Let's start with a tryptophan. It sits on a loop of the target, with a methionine and two prolines for neighbors, and it gives a binder a broad aromatic face to rest against. The target is the VRR-NUC domain-containing protein from Amycolatopsis alkalitolerans, and the binder is a minibinder of 65 residues that lays two helices across the site. Both the structures and the verdicts on binding here come from computation, not from the bench.

The target's sequence: MQVEVRTAAAELGIRCFHPHESRRDMPGWPDLVLFGRGGLIFRELKSTAGRVSRDQQLVGAELARAGADWAVWRPKDWLDGRIHRELNQLARVNKITH
The starting binder's sequence: DTPSEAIIEILLQILKEAVEEAIEEMKRKSEEMSEDDREDFKAFKRAREWVDRLEERFIRRRRRR

Here is the predicted structure of the unmutated complex.
């Protein structure tokens, strides 16, 4: 799923940042930060049965209280088109294929 | 500071660095920017400012504890 999300984001001109790939990786950081013409969002990627860890819940809750757009994406959200709709909103509709 | 607060502060710092890197990449193209490139540049600058505002909100909320 992560590869598919990164590919779809790139096709829409959205930049993906992966905090866990940084030298200062810390528990609870979201898997993705995406930014484009429509703004910036934080997303946690989970398997269908995957649990949001306590560290992830705490970081997410603090980000949300500060006004950030934090949410969880699961495989069903890719399959039913939610992730694609959110990416389109973040891209402000204009595809970068031109 | 609580552990979650420190985690978020460091996250926001590396996020600012990532957005700044994207902006610098666009600046290296500045003499040949298309209209799409300029719109992306503006969007990345807005994202950078938004991260600053988010950081301010986090600091302000922490001080009220």
């Amino acid at each position: 799923m992560q590869v598919e999300v990164r590919t779809a984001a790139a096709e829409l001109g959205i930049r993906c940042f992966h905090p866990h790939e940084s030298r200062r990786d810390m528990p609870g950081w979201p898997d993705l930060v995406l930014f484009g013409r429509g703004g910036l969002i934080f997303r946690e990627l989970k398997s269908t049965a995957g649990r949001v860890s306590r560290d992830q819940q705490l970081v997410g809750a603090e980000l949300a209280r500060a006004g950030a757009d934090w949410a969880v994406w699961r495989p069903k959200d890719w399959l039913d088109g939610r992730i694609h709709r959110e990416l389109n909103q973040l891209a402000r509709v204009n595809k970068i294929t031109h | 500071d609580t552990p979650s607060e420190a985690i978020i502060e460091i996250l926001l710092q590396i996020l600012k660095e990532a957005v700044e890197e994207a902006i610098e990449e666009m600046k290296r193209k500045s003499e040949e920017m298309s209209e799409d490139d300029r719109e992306d540049f503006k969007a990345f600058k807005r994202a950078r400012e938004w991260v600053d505002r988010l950081e301010e909100r986090f600091i302000r909320r922490r001080r009220r504890r």

The tryptophan is the target's Trp29, with Met26, Pro27 and Pro30 close by. Next to it, strands offer a greasy patch: Phe17, Val33, Phe35, Leu40 and Phe42. Around that patch sit basic residues, Arg15, Arg24 and Arg37, and a target helix adds Asp55, Val59, Glu62 and Arg65. In the starting design, the binder's first helix covers the tryptophan and much of the patch, while the second reaches Arg37, Phe42 and the end of the target's helix.

The first variant carries I7K, early in the binder's first helix. Honestly, the I7K mutant looks like an improvement, at least as predicted. Ile7 rests on Met26 and Trp29, and its backbone hydrogen-bonds to Trp29. Lys7 keeps that backbone bond and the Met26 contact, while its side chain adds a hydrogen bond to the backbone of Pro27 and a salt bridge with Asp55. The likely reason is charge: a lysine can pair with that aspartate and an isoleucine can't. I7K becomes part of the incumbent.

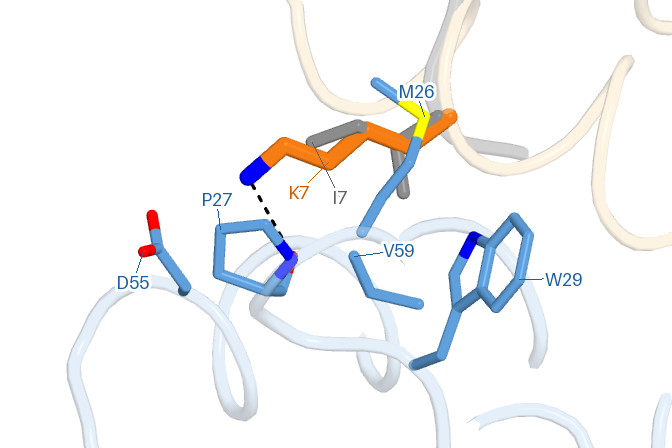
I7K, with the old side chain in gray, the new one in orange and the target's Met26, Pro27, Trp29, Asp55 and Val59 in blue. Dashes in these pictures mark polar contacts in a single prediction; the discussion ignores those that don't recur across predictions.

Next come two substitutions together, E5L in the first helix and W50K in the second. With E5L and W50K, the binder likely ranks alongside the incumbent. Glu5 sits near the target's Glu62, like charge facing like, and Leu5 makes only marginal contact there. Trp50 covers Leu40, Phe42 and Ala68; Lys50 gives that up for a hydrogen bond to the backbone of Gly67. Perhaps the gains and losses cancel, but the pair can't be split. The incumbent stays as it is.

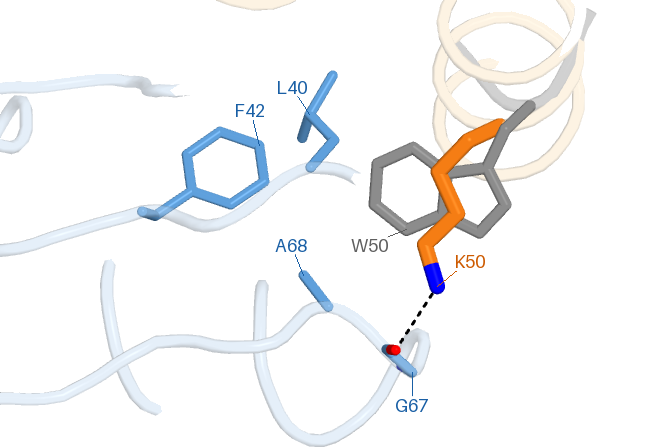
W50K beside the target's Leu40, Phe42, Gly67 and Ala68.

Now F44Y, in the second helix, which adds a single hydroxyl to a ring. Following F44Y, the complex with the target is predicted to be equally stable. Phe44 lies against Arg15, Phe35 and Gly36. Tyr44 holds on to Arg15 and Phe35, gains a hydrogen bond to Arg15 and loses Gly36. The ring survives the change, which probably matters more than the extra polar group. Phe44 remains in the incumbent.

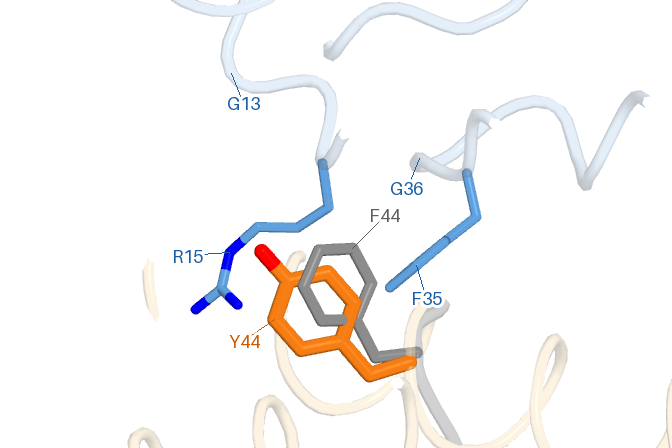
F44Y beside the target's Gly13, Arg15, Phe35 and Gly36.

Stay on the second helix for R46H and V51A, made together. With R46H and V51A, binding weakens in the prediction. The contacts at stake are small: Arg46 only grazes the target's Arg37, and Val51 only grazes Leu40. His46 and Ala51 have no lasting contact at all. Losing a little side chain at the edge of the patch may cost something, but the contacts are too thin to explain the drop or to say which substitution causes it. Neither is kept.

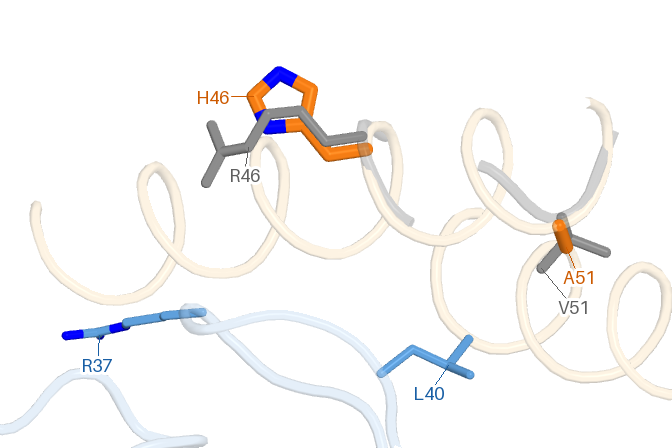
R46H and V51A beside the target's Arg37 and Leu40.

Move toward the end of the second helix for R61L. Upon R61L, the complex with the target is predicted to form more readily. Arg61 has mixed company: a salt bridge with the target's Glu62, but also the like charge of the target's Arg65. Leu61 gives up the salt bridge and settles against Arg65 and Ala66. A plausible reading is that an uncharged side chain sits more easily beside that arginine. R61L joins I7K in the incumbent.

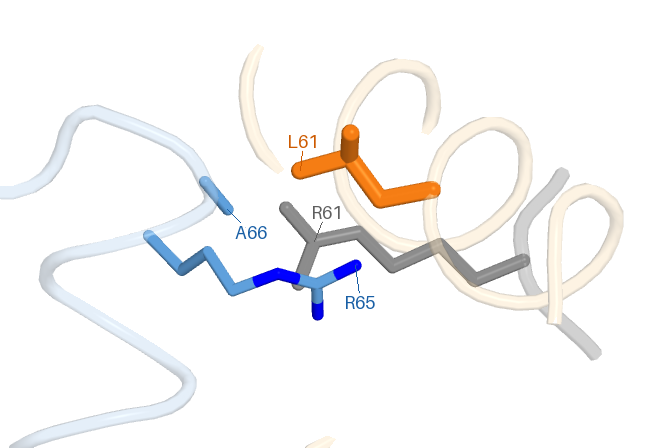
R61L beside the target's Arg65 and Ala66, with the old binder laid onto the new pose.

Back to the middle of the first helix, with Q13K and I14M in one variant. Binder with Q13K and I14M: a weaker hit than the incumbent, by prediction. Gln13 hydrogen-bonds to the target's Arg24, and Lys13 makes no lasting contact. Ile14 touches Phe17, Pro19 and Trp29; Met14 loses Pro19 and picks up Arg23. Putting a positive lysine near a positive arginine is one likely cost, though the methionine may share the blame. The incumbent is unchanged.

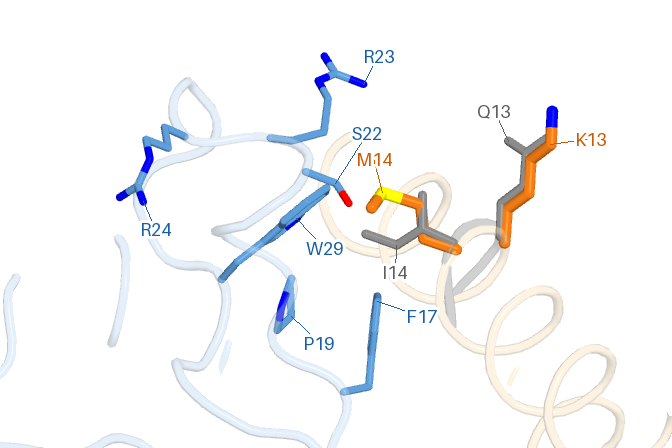
Q13K and I14M beside the target's Phe17, Pro19, Ser22, Arg23, Arg24 and Trp29.

The next variant enlarges two alanines, A22V on the first helix and A43K on the second. Honestly, the A22V and A43K mutant looks like a big step backward in the predictions. Ala22 rests on the target's Phe35, and Ala43 on Arg37. The model can't place this variant reliably, so there are no new contacts to compare. Both alanines sit close to the target, and bulkier side chains may not fit, but the two effects stay tangled here. Both alanines stay.

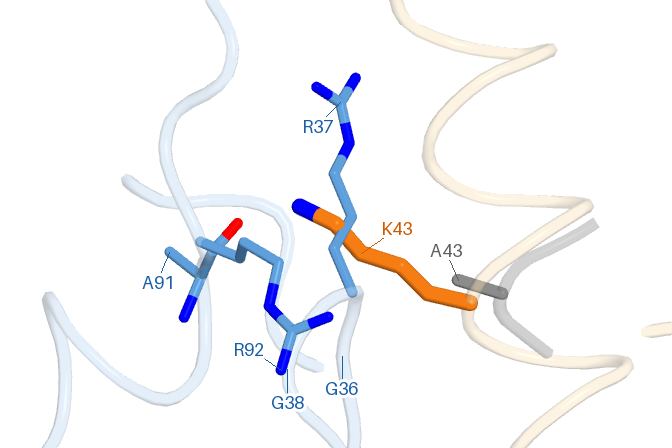
A43K beside the target's Gly36, Arg37, Gly38, Ala91 and Arg92, with the variant laid onto the earlier design's pose.

E17Y puts a tyrosine on the first helix, where the glutamate lies near Arg24. With E17Y, the binder likely ranks below the incumbent. Glu17 has only a slight contact with that arginine, and Tyr17 has no steady one. Elsewhere, Ile10 loses touch with Arg24, and Arg46 loses its hydrogen bond to the backbone of Arg37. Removing a negative charge from beside Arg24 probably doesn't help. Glu17 stays in the incumbent.

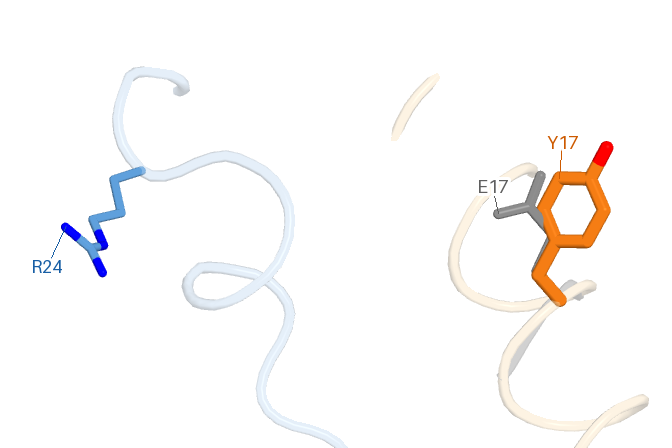
E17Y beside the target's Arg24.

Position 14 returns, this time alone, as I14Q. Following I14Q, the complex with the target is predicted to be far less stable. Ile14 touches Phe17, Pro19 and Trp29, and Gln14 keeps only Phe17. The disturbance spreads: Lys7 loses both its salt bridge with Asp55 and its side chain's bond to the backbone of Pro27. The simplest inference is that a polar amide is a poor match for so greasy a spot. The isoleucine stays.

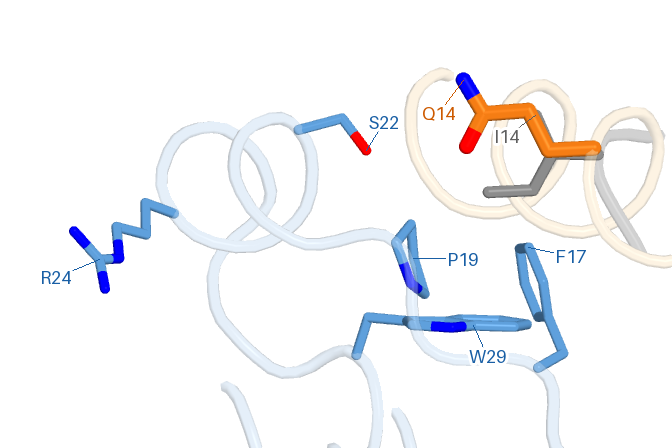
I14Q beside the target's Phe17, Pro19, Ser22, Arg24 and Trp29.

Position 7 also comes back, now as K7Y, replacing the incumbent's lysine with an aromatic ring. With K7Y, predicted binding weakens. Tyr7 still touches Met26 and Pro27, and its backbone still bonds to Trp29. What goes is the work of the lysine side chain, the salt bridge with Asp55 and the hydrogen bond to the backbone of Pro27. A neutral tyrosine can't replace that charge pairing, which is the likely cost. Lys7 holds its place.

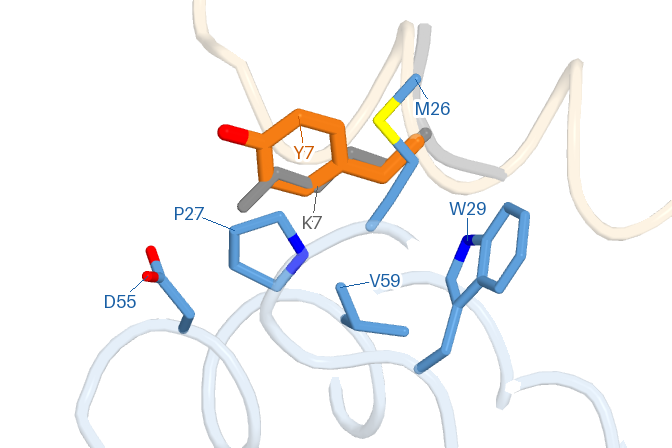
K7Y beside the target's Met26, Pro27, Trp29, Asp55 and Val59.

Here is position 22 on its own, as A22L. Upon A22L, the complex with the target is predicted to form much less readily. Ala22 sits against Phe35. Leu22 loses that contact and touches Arg15 instead, while Ile14 loses Pro19. Leucine is greasy enough for a phenylalanine, so the trouble is more likely its size. Ala22 remains.

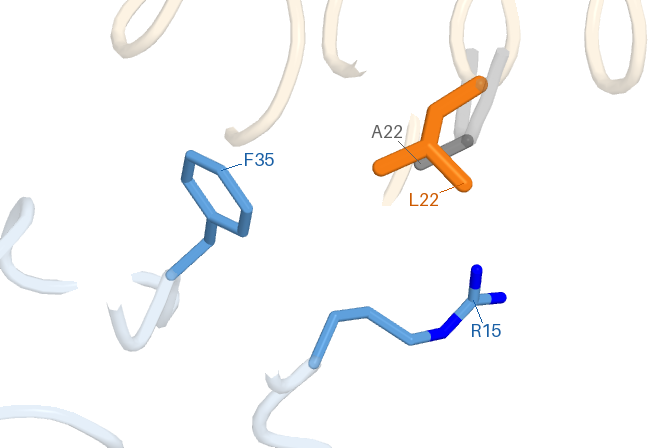
A22L beside the target's Arg15 and Phe35.

Then a double, L15A in the first helix and F44E in the second. Binder with L15A and F44E: a far weaker hit than the incumbent, the model expects. In the incumbent, Leu15 reaches Phe17, Val33, Leu40 and Phe42, while Phe44 lies on Arg15 and Phe35. The variant has no dependable pose to compare. Together the substitutions take a lot of greasy surface away from a greasy patch, a reasonable guess at the cause, but neither can be blamed alone. The incumbent stands.

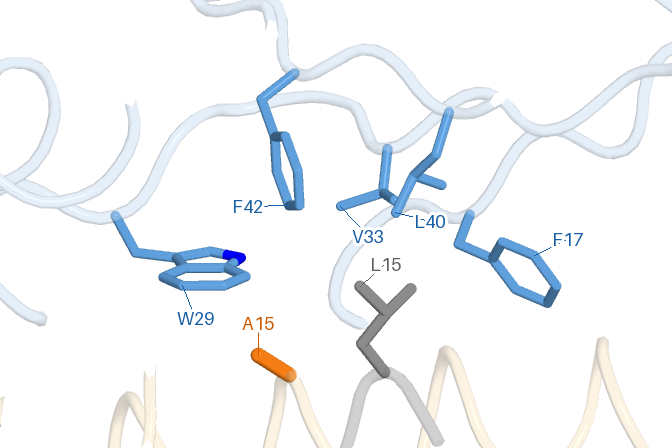
L15A beside the target's Phe17, Trp29, Val33, Leu40 and Phe42.

R57V changes the second helix where it meets the end of the target's helix. Honestly, the R57V mutant looks like a large step backward, as modelled. Arg57 touches Ala66, and its side chain hydrogen-bonds to the backbone there. Again, the variant's pose is too uncertain to read. Still, valine's side chain can't make a hydrogen bond, and losing that one probably hurts. Arg57 stays.

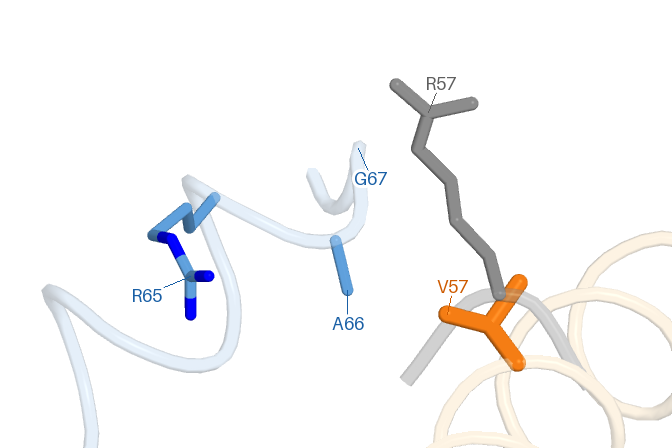
R57V beside the target's Arg65, Ala66 and Gly67, with the variant laid onto the earlier design's pose.

A43R tests position 43 by itself. With A43R, the binder likely ranks far below the incumbent. Ala43 rests on the target's Arg37, and no trustworthy pose shows where Arg43 would go. The probable problem is a large, positive side chain set down beside an arginine, and the lysine tried earlier at this position, alongside A22V, has the same drawback. Ala43 remains.

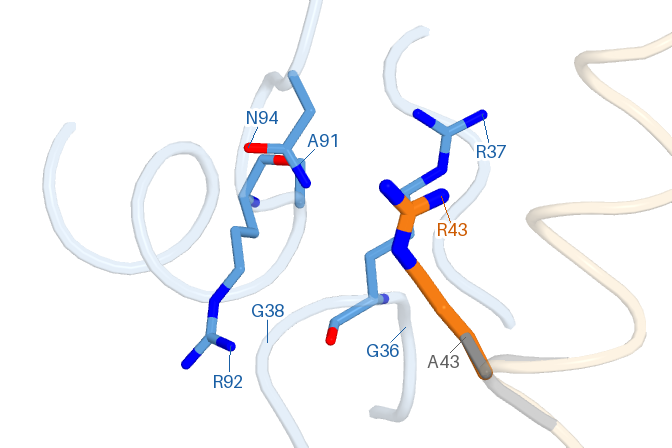
A43R beside the target's Gly36, Arg37, Gly38, Ala91, Arg92 and Asn94, with the variant laid onto the earlier design's pose.

Next to Lys7 is Ile8, and the substitution is I8F. Following I8F, the complex with the target is predicted to be far less stable. Ile8 nestles against Val59, Glu62 and Leu63 on the target's helix. The phenylalanine variant can't be placed with confidence, so its contacts are unknown. A bulky ring may simply be too big for the space. Ile8 is retained.

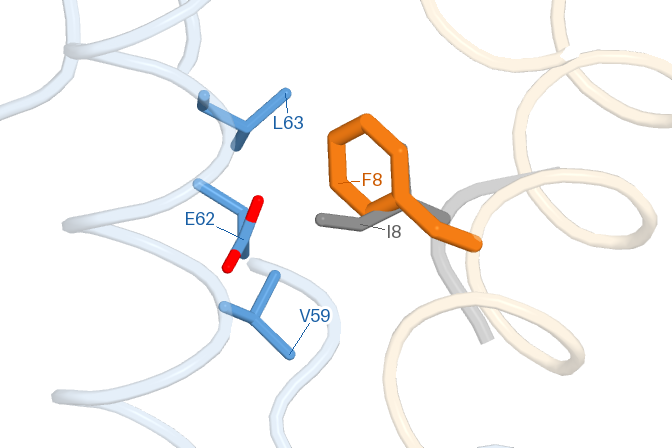
I8F beside the target's Val59, Glu62 and Leu63.

Now two prolines, E17P in the first helix and D40P in the second. With E17P and D40P, predicted binding weakens severely. Glu17 barely reaches Arg24, but Asp40 forms a salt bridge with Arg37. No reliable pose emerges for the variant. Proline usually disrupts a helix, and here each helix receives one, so lost shape is the likeliest cause. The two can't be ranked against each other, and neither is kept.

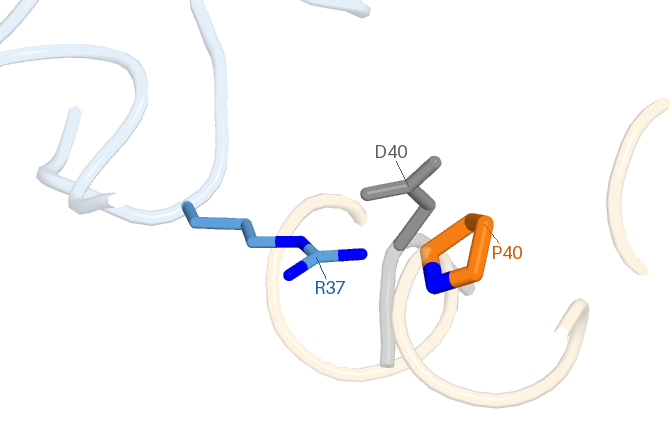
D40P beside the target's Arg37, with the variant laid onto the earlier design's pose.

Position 8 returns as I8V, paired with D1S at the binder's very start. Upon D1S and I8V, the complex with the target is predicted to form more readily. Neither Asp1 nor Ser1 has a steady contact with the target. Val8 keeps all three of the isoleucine's partners, Val59, Glu62 and Leu63. Nearby, Ser4 gains Leu58 and Lys7 gains Val59. Perhaps the slimmer valine lets the helix settle closer, but no variant separates the pair. Both enter the incumbent, beside I7K and R61L.

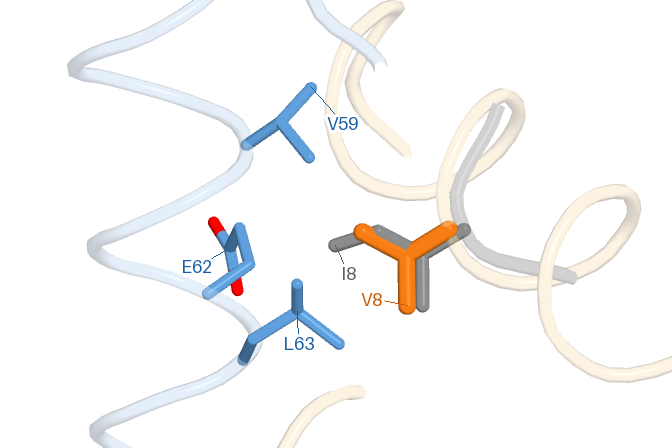
I8V beside the target's Val59, Glu62 and Leu63.

F44Y comes back too, this time with V51A. Binder with F44Y and V51A: a far weaker hit than the incumbent, in the predictions. Tyr44 touches Arg15 and Phe35, just as Phe44 does. Ala51 loses the slight contact with Leu40, and Trp50 lets go of Leu40 and Phe42. Since F44Y alone held level in an earlier background, suspicion falls on the smaller alanine, but V51A is never tried by itself. The incumbent keeps Phe44 and Val51.

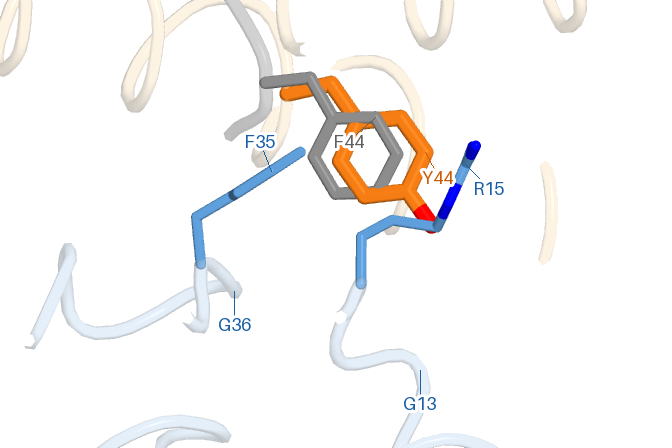
F44Y beside the target's Gly13, Arg15, Phe35 and Gly36.

That leaves the incumbent as the overall best: the starting design plus D1S, I7K, I8V and R61L. It is predicted to bind far better than the start.

The final binder's sequence: STPSEAKVEILLQILKEAVEEAIEEMKRKSEEMSEDDREDFKAFKRAREWVDRLEERFIRLRRRR

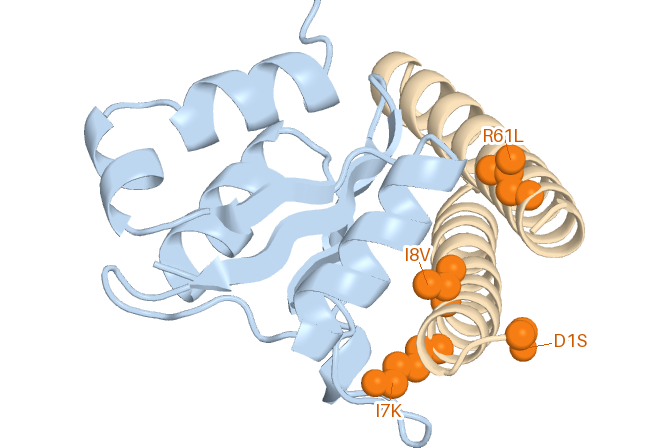
The whole final complex, with the target in pale blue, the binder in pale orange and the side chains that differ from the start as orange spheres.

So what does this target want from a binder? The predictions favor a greasy core on the first helix. Isoleucine at 14 suits Phe17, Pro19 and Trp29; glutamine there looks very costly, and methionine falls short in a variant that also changes position 13. Leucine at 15 fills the strand patch, though its loss is tested only alongside F44E.

Around that core, they favor charge placed with care. Lysine at 7 answers Asp55 better than isoleucine or tyrosine does. Glutamate at 17 and aspartate at 40 suit Arg24 and Arg37, and extra positive charge beside those arginines is best avoided. Arginine at 57 earns its place by bonding to the backbone of Ala66, while leucine at 61 does better than arginine beside Arg65.

Size matters as well. Alanine fits at 22 and 43, where every larger side chain tried goes with a steep predicted loss. Position 8 wants something modest, valine or isoleucine, not phenylalanine. An aromatic ring at 44 looks sound, and phenylalanine and tyrosine are about equal there when nothing else changes. Valine at 51 seems worth keeping, since both variants that trim it do worse, each with a second change on board. Tryptophan at 50 covers Leu40 and Phe42, yet lysine holds level when paired with E5L, so that position is less settled. And keep prolines out of the middle of both helices.